# Designing a minibinder against ribosomal protein uL10

The target is large ribosomal subunit protein uL10 from *Rhodospirillum rubrum*.

Target sequence: MNREEKKELVSELNSLFGEASACVVTHYKGMTVAELEQLRKGMRAAGASFRVTKNRITRLALADTPFEGLADLFTGPTAIAISKDPVAPAKVCVEFAKKNEKLVILGGAMQGNVLDKQGIEALAKLPSLDELRGRLIGMITTPATRIAGVTQAPAAQLARVFNAYATKEEAA

Starting binder: ESNEEMKEGIEILIKIVERNLRQKEREYKKRKDDPKAQRKLREEMEMSKELLRFLFEELKKLS

Predicted starting complex, target first:
């Protein structure tokens, strides 16, 4: 692969990460082509995709995306499950790994949060996150969300998240 | 999945997201000379805070 082809692949992957809400990183060593195609089919059915990755290319592609924190996971024979759906990659990967131990979940990220294997398994147990997606879209597009995001100090915000939950509904 | 399994999963995610948020807050303070990085970190922190609100609400439903 020449230098120009590598740049195009990095750019393609960067765009994919930039558009995604969730990504799960796996090792697939020992899986047959038939097993990989079965996994890809299940991913497509759930609105996700499964893609074997080249580690150096992928680490470059993570730059300026919410998935930068995944860089250290890209060692050995890696592949990603990725989607705009925040839970689909986790649900499909976890379910498949229960039936096929050759798929090894290393970790991932969802909505800008880096998760280890335990976190991915926990994410797979959640009910639908359609309500969360609606909240994020609504919060980003409303003036109240933008104002709140601009005025808040980082350290104070953690404490306010726990308390503001009880008081925010009153302040509208 | 049972209510016990979902509750356990939510509690695990809360711990992880809280840890990640604290790490991003530290990184935000370290990047005062990089406005692009600070803007990105602030956006990620806002998403994490909204995720925490959602997770606490879901946990409350299962209590």
């Amino acid at each position: 692969m020449n230098r120009e082809e590598k740049k195009e692949l990095v750019s393609e992957l960067n765009s994919l990460f930039g558009e995604a809400s969730a990504c799960v990183v796996t090792h697939y060593k020992g899986m047959t082509v038939a097993e990989l195609e079965q996994l890809r089919k299940g991913m497509r059915a759930a609105g996700a995709s499964f893609r074997v990755t080249k580690n150096r290319i992928t680490r470059l592609a993570l730059a300026d995306t919410p998935f930068e924190g995944l860089a250290d996971l890209f060692t050995g024979p890696t592949a990603i499950a990725i989607s705009k759906d925040p839970v689909a990659p986790a649900k499909v990967c976890v379910e498949f790994a229960k039936k096929n131990e050759k798929l090894v979940i290393l970790g991932g990220a969802m909505q800008g949060n880096v998760l280890d294997k335990q976190g991915i398994e926990a994410l797979a147990k959640l009910p639908s996150l359609d309500e969360l997606r609606g909240r994020l879209i609504g919060m980003i597009t409303t003036p109240a969300t933008r104002i709140a995001g601009v005025t808040q100090a980082p350290a104070a915000q953690l404490a306010r998240v726990f308390n503001a939950y009880a008081t925010k509904e009153e302040a509208a | 999945e049972s209510n016990e399994e979902m509750k356990e999963g939510i509690e695990i995610l809360i711990k992880i997201v809280e840890r990640n948020l604290r790490q991003k807050e530290r990184e935000y303070k370290k990047r005062k000379d990089d406005p692009k990085a600070q803007r990105k970190l602030r956006e990620e922190m806002e998403m994490s805070k909204e995720l925490l609100r959602f997770l606490f609400e879901e946990l409350k439903k299962l209590s």

All structures here, and all effects on binding, are computed predictions rather than measurements.

## Helix 1 and the target surface around Asp116

With Gly9Ala, Ile16Gln, Phe54Glu and Glu58Met, the binder is predicted to grip the target far better. On helix 1, Gln16 keeps isoleucine's contact with target Leu115, while its amide adds hydrogen bonds to the backbone and side chain of target Asp116. Ala9 rests against target Ala122 and Lys125, where glycine only grazed Ala122.

On helix 2, Glu54 gives up some of phenylalanine's packing but forms a salt bridge with target Arg135. Met58 removes a negative charge near target Glu131 and meets target Leu126. Any of these may contribute, and all four pass into the template, the best design so far.

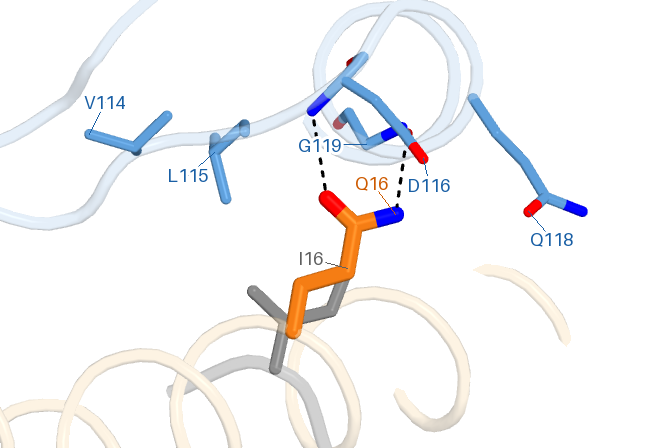
Ile16Gln beside target Leu115 and Asp116, with the old side chain gray, the new one orange and target residues blue. Here and below, any dashes link polar atoms that lie close in one sampled model; some don't hold up in repeat predictions, and the text doesn't count them.

Compared with the template, Ile12Tyr, Gln16Lys and Lys49Leu produce far looser predicted binding. Tyr12 leaves target Ala122 and hydrogen-bonds to Asp116 and Gln118. Lys16 trades glutamine's hydrogen bonds for a salt bridge with target Asp116, and on helix 2, Leu49 newly reaches target Val161 and Phe162. The charge pair may be a poor substitute for the amide, though the effects cannot be separated.

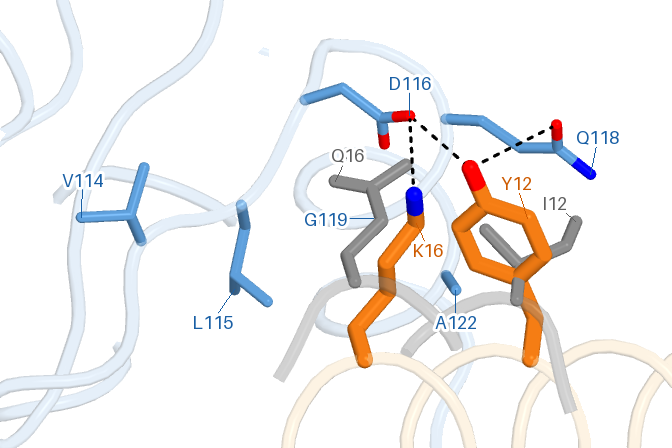
Ile12Tyr and Gln16Lys near target Asp116, Gln118 and Ala122.

Given Met6Arg, Ile10Val and Glu57Ala, expected binding is essentially unaltered. On helix 1, Arg6 lies against target Pro127 as methionine did, while the shorter Val10 nearly loses target Leu126. Binder position 57 has no lasting partner either way. The template stays.

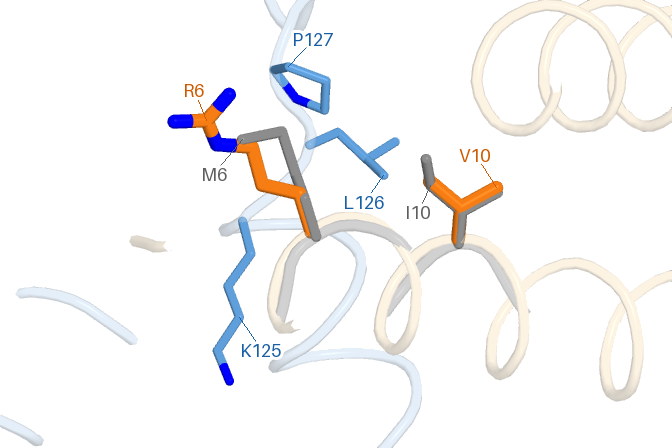
Met6Arg and Ile10Val near target Leu126 and Pro127, with the old binder overlaid on the new pose.

## Helix 2 and the target loop at Gly112

With Lys40Ile, Glu54Gln and Glu57Gln, all on helix 2, the modelled grip is about the same. Ile40 cannot keep lysine's hydrogen bond to the backbone of target Asp64. The salt bridge to target Arg135 also goes, but Gln54 and Gln57 hydrogen-bond to that residue, which may compensate.

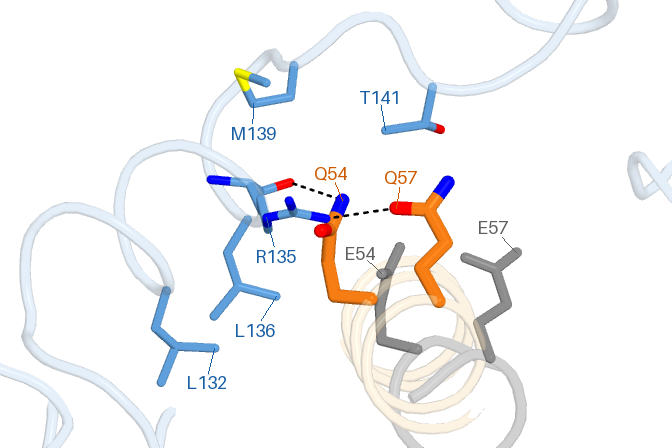
Glu54Gln and Glu57Gln beside target Arg135 and Leu136.

Lys24Gln, Glu46Trp and Lys49Ile produce much looser computed binding than the template. Gln24, on helix 1, loses the hydrogen bond to the backbone of target Gly112. At previously unengaged positions, Trp46 meets target Arg146, Gly149 and Val150, and Ile49 meets target Ala155. The binder shifts, and its Leu13 leaves target Leu115 and Leu123, so the new contacts may come at the expense of established hydrophobic packing.

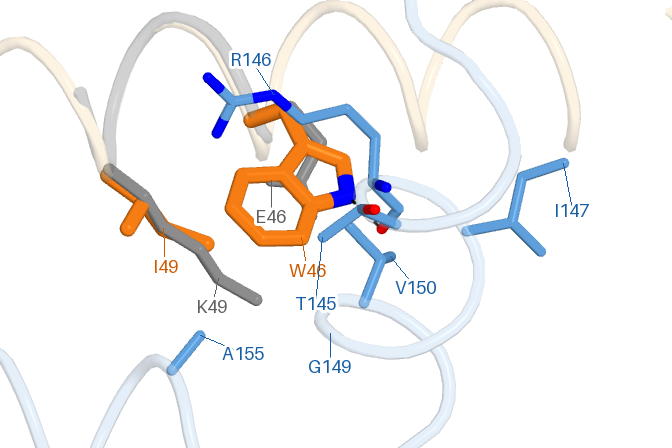
Glu46Trp and Lys49Ile near target Arg146, Val150 and Ala155, with the old binder overlaid on the new pose.

Given Ile14Gln, Glu46Trp and Met47Arg, binding is expected to change little. Binder position 14 remains outside the interface, Trp46 now lies against target Lys168 and Ala171, and Arg47 only brushes methionine's partner, target Gln111. Trp46 alone therefore seems unlikely to explain the previous variant's loss.

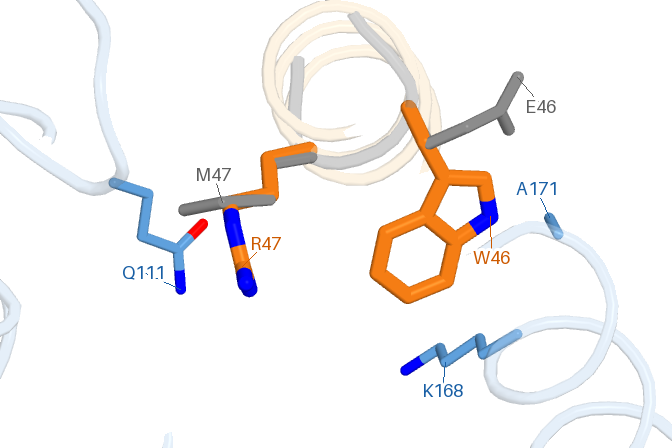
Glu46Trp and Met47Arg near target Gln111, Lys168 and Ala171, with the old binder superimposed on the new pose.

With Lys24Arg, Glu46Gln and Glu54Met, the binder is predicted to hold about as well as the template. Arg24 preserves the hydrogen bond to target Gly112, and position 46 stays free. Met54 lies along target Leu132, Arg135 and Leu136, suggesting that nonpolar packing can stand in for glutamate's salt bridge.

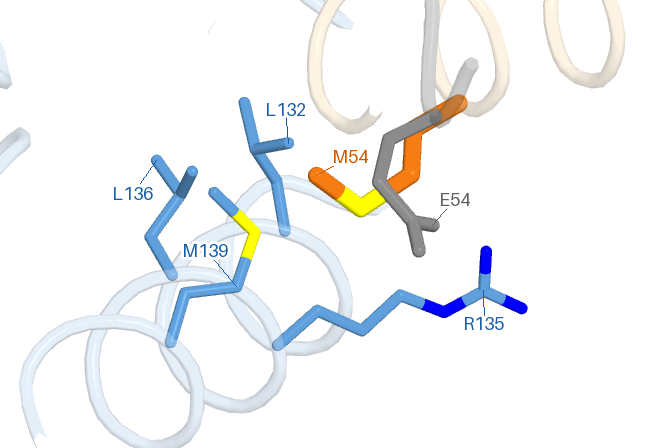
Glu54Met beside target Leu132, Arg135 and Leu136.

Relative to the template, Val17Thr, Lys24Tyr, Leu51Met and Glu54Tyr give looser predicted binding. On helix 1, Thr17 nearly loses valine's contact with target Asn113, while Tyr24 retains the bond to target Gly112. Met51 extends beyond target Met110 to Gln111, Asn113 and Leu132. Tyr54 gains target Glu131 but gives up the salt bridge. Added bulk may fit poorly, but the contacts identify no single cause.

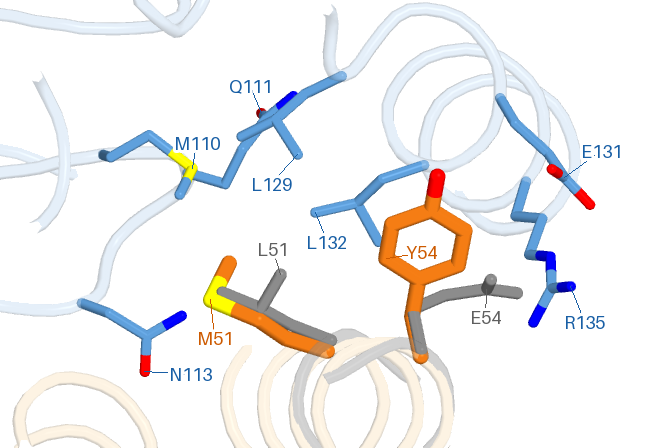
Leu51Met and Glu54Tyr near target Met110, Leu132 and Arg135, with the old binder overlaid on the new pose.

## The amides of helix 1 and the flank of helix 2

Given Gln16Asn, Lys40His and Lys61Ile, expected binding is diminished. Asn16 still touches target Leu115 but loses the hydrogen bonds to Asp116, plausibly because it is one methylene shorter than glutamine. His40 lets go of target Asp64, Ile61 settles against target Leu132 and Leu136, and the binder shifts, so position 16 may not act alone.

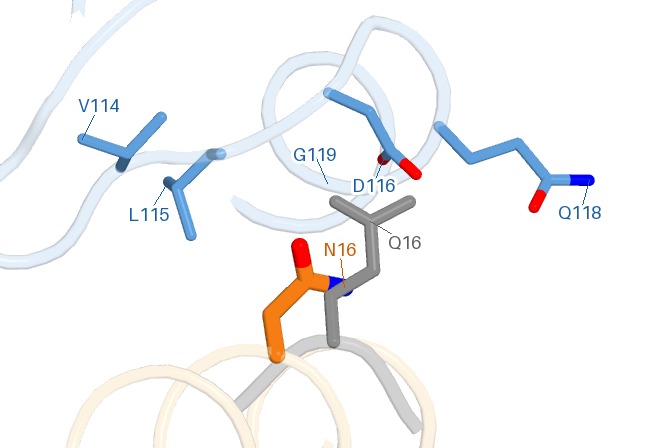
Gln16Asn beside target Leu115 and Asp116.

With Glu46Ile, Glu50Trp and Leu51Val, the predicted grip is roughly unchanged. Trp50 replaces an unengaged glutamate and contacts target Leu136, Met139, Ala159 and Phe162, a patch that Ile46 skims. Val51 keeps target Met110 and adds Leu132. More hydrophobic contact does not automatically improve a design.

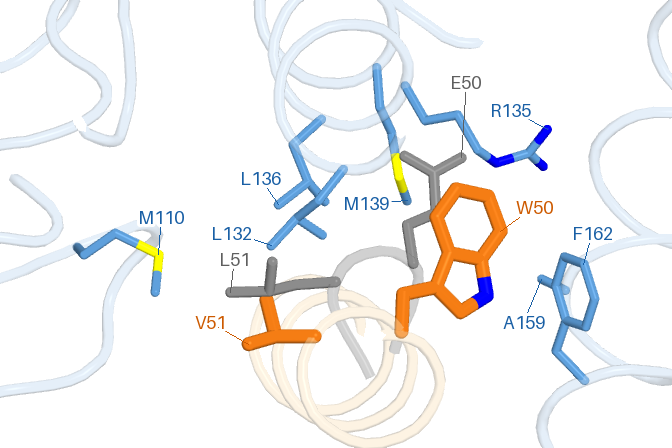
Glu50Trp and Leu51Val among target Met110, Leu136, Met139 and Phe162.

Asn20Tyr, Lys49Leu and Arg53Trp produce far looser modelled binding than the template. Tyr20 stays against target Asn113 and Val114 but lacks asparagine's hydrogen bond to the Val114 backbone. Leu49 and Trp53 make new contacts around target Phe162 as the binder moves. The missing bond may matter, but this is also the third large loss with a hydrophobic residue at binder position 49.

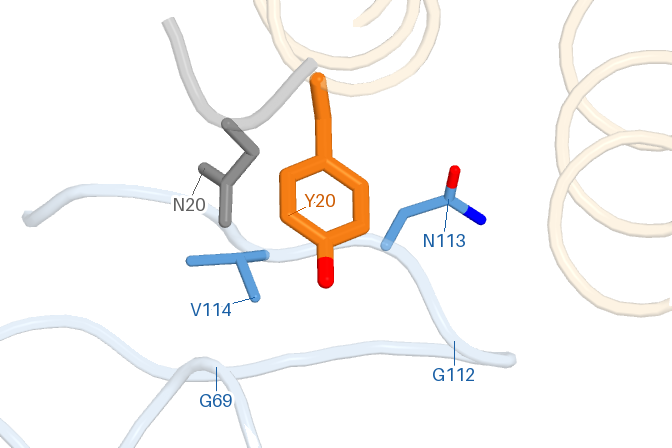
Asn20Tyr beside target Asn113 and Val114.

## The interface rim and the patch at target Met110

Given Glu1Pro, Lys36His and Glu50Asn, expected binding is slightly improved, and this variant becomes the template. None of the replaced residues had a lasting target partner. Pro1, at the binder's N-terminus, now leans on target Lys125, while on helix 2, His36 grazes target Asp64 and Asn50 remains free. The small gain may come from these peripheral contacts.

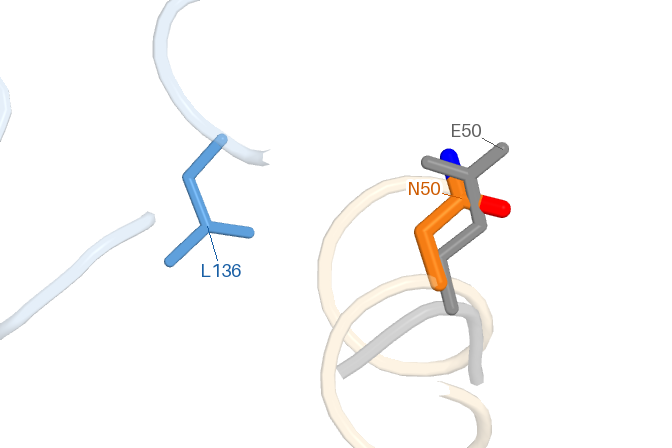
Glu50Asn shown with target Leu136.

With Met6Arg, Glu44Leu and Glu57Ala, the binder is predicted to grip about as well as the new template. Leu44, on helix 2, sits against target Pro66, a nonpolar ring that glutamate hardly reached. Arg6 loses methionine's contact with target Pro127, and position 57 stays unengaged. Gains and losses may cancel, and the mutations are not kept.

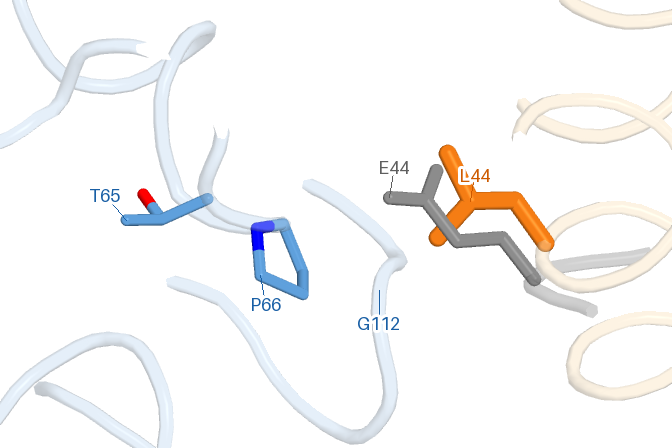
Glu44Leu near target Thr65 and Pro66.

Compared with the template, Lys24Ser, Leu51Gly and Glu54Trp produce equivalent computed binding. Ser24 loses the bond to target Gly112, which thus appears dispensable. Gly51 gives up target Met110, but Trp54 reaches it, along with target Pro86, Val87 and Leu126, whereas this template's Glu54 only brushes target Leu132. The large ring may make up for the missing leucine.

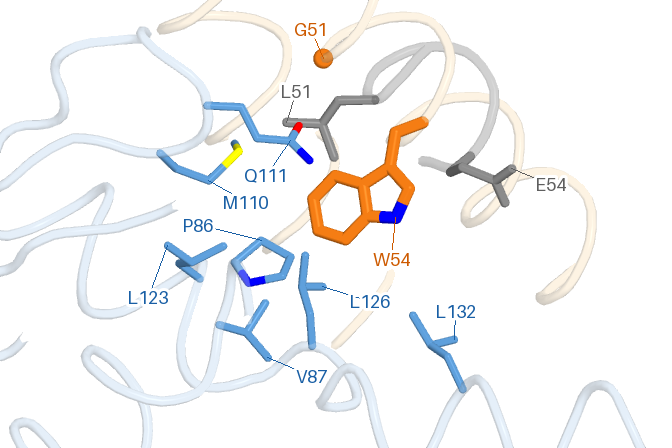
Glu54Trp and Leu51Gly near target Pro86, Val87, Met110 and Leu126.

Given Arg39Ala, Glu44Leu and Leu51Ala, predicted binding is slightly improved, and all three are kept. Leu44 again meets target Pro66, Ala51 withdraws from target Met110, and binder position 39 remains out of steady contact. Leu44 also appeared in a variant with no net gain, so the contacts do not clearly explain this one.

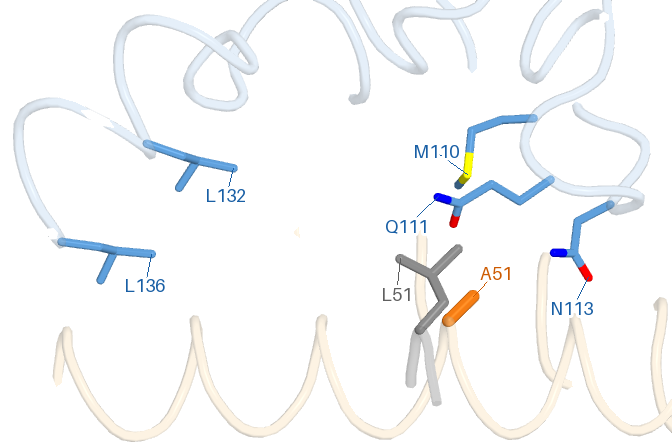
Leu51Ala near target Met110, Gln111 and Asn113.

## The interface as a whole

This last variant is the best overall, with far better predicted binding than the starting binder. It carries Glu1Pro, Gly9Ala, Ile16Gln, Lys36His, Arg39Ala, Glu44Leu, Glu50Asn, Leu51Ala, Phe54Glu and Glu58Met.

Final binder: PSNEEMKEAIEILIKQVERNLRQKEREYKKRKDDPHAQAKLRELMEMSKNALRELFEMLKKLS

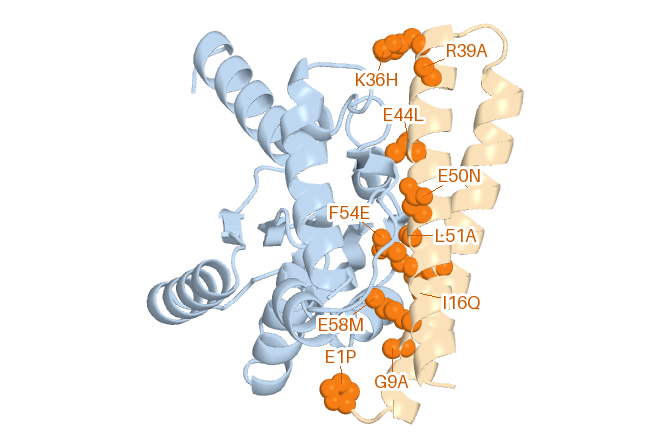
The final complex, with the target pale blue, the binder pale orange and side chains that differ from the start as orange spheres.

The predictions favor a nonpolar face on binder helix 1, formed by Ala9, Ile10, Ile12 and Leu13, over target Leu115, Ala122, Leu123 and Leu126. Beside it they favor amides that reach the target backbone: Gln16 for target Asp116 and Asn20 for target Val114. Binder Val17, Lys24 and Ser48 gather around target Asn113.

On helix 2, the favored design places nonpolar Leu44 and Met47 against target Pro66, and Met58 against target Leu126 in place of a glutamate near target Glu131. Binder positions 24, 40, 51 and 54 tolerate some quite different side chains.

The predictions argue against lysine or asparagine at binder position 16, tyrosine at 20 and, most consistently, a hydrophobic replacement for Lys49, although each occurs only alongside other mutations. They show no benefit from bulky groups that reach toward the target's C-terminal region, and instead favor preserving the packing and hydrogen bonds of helix 1.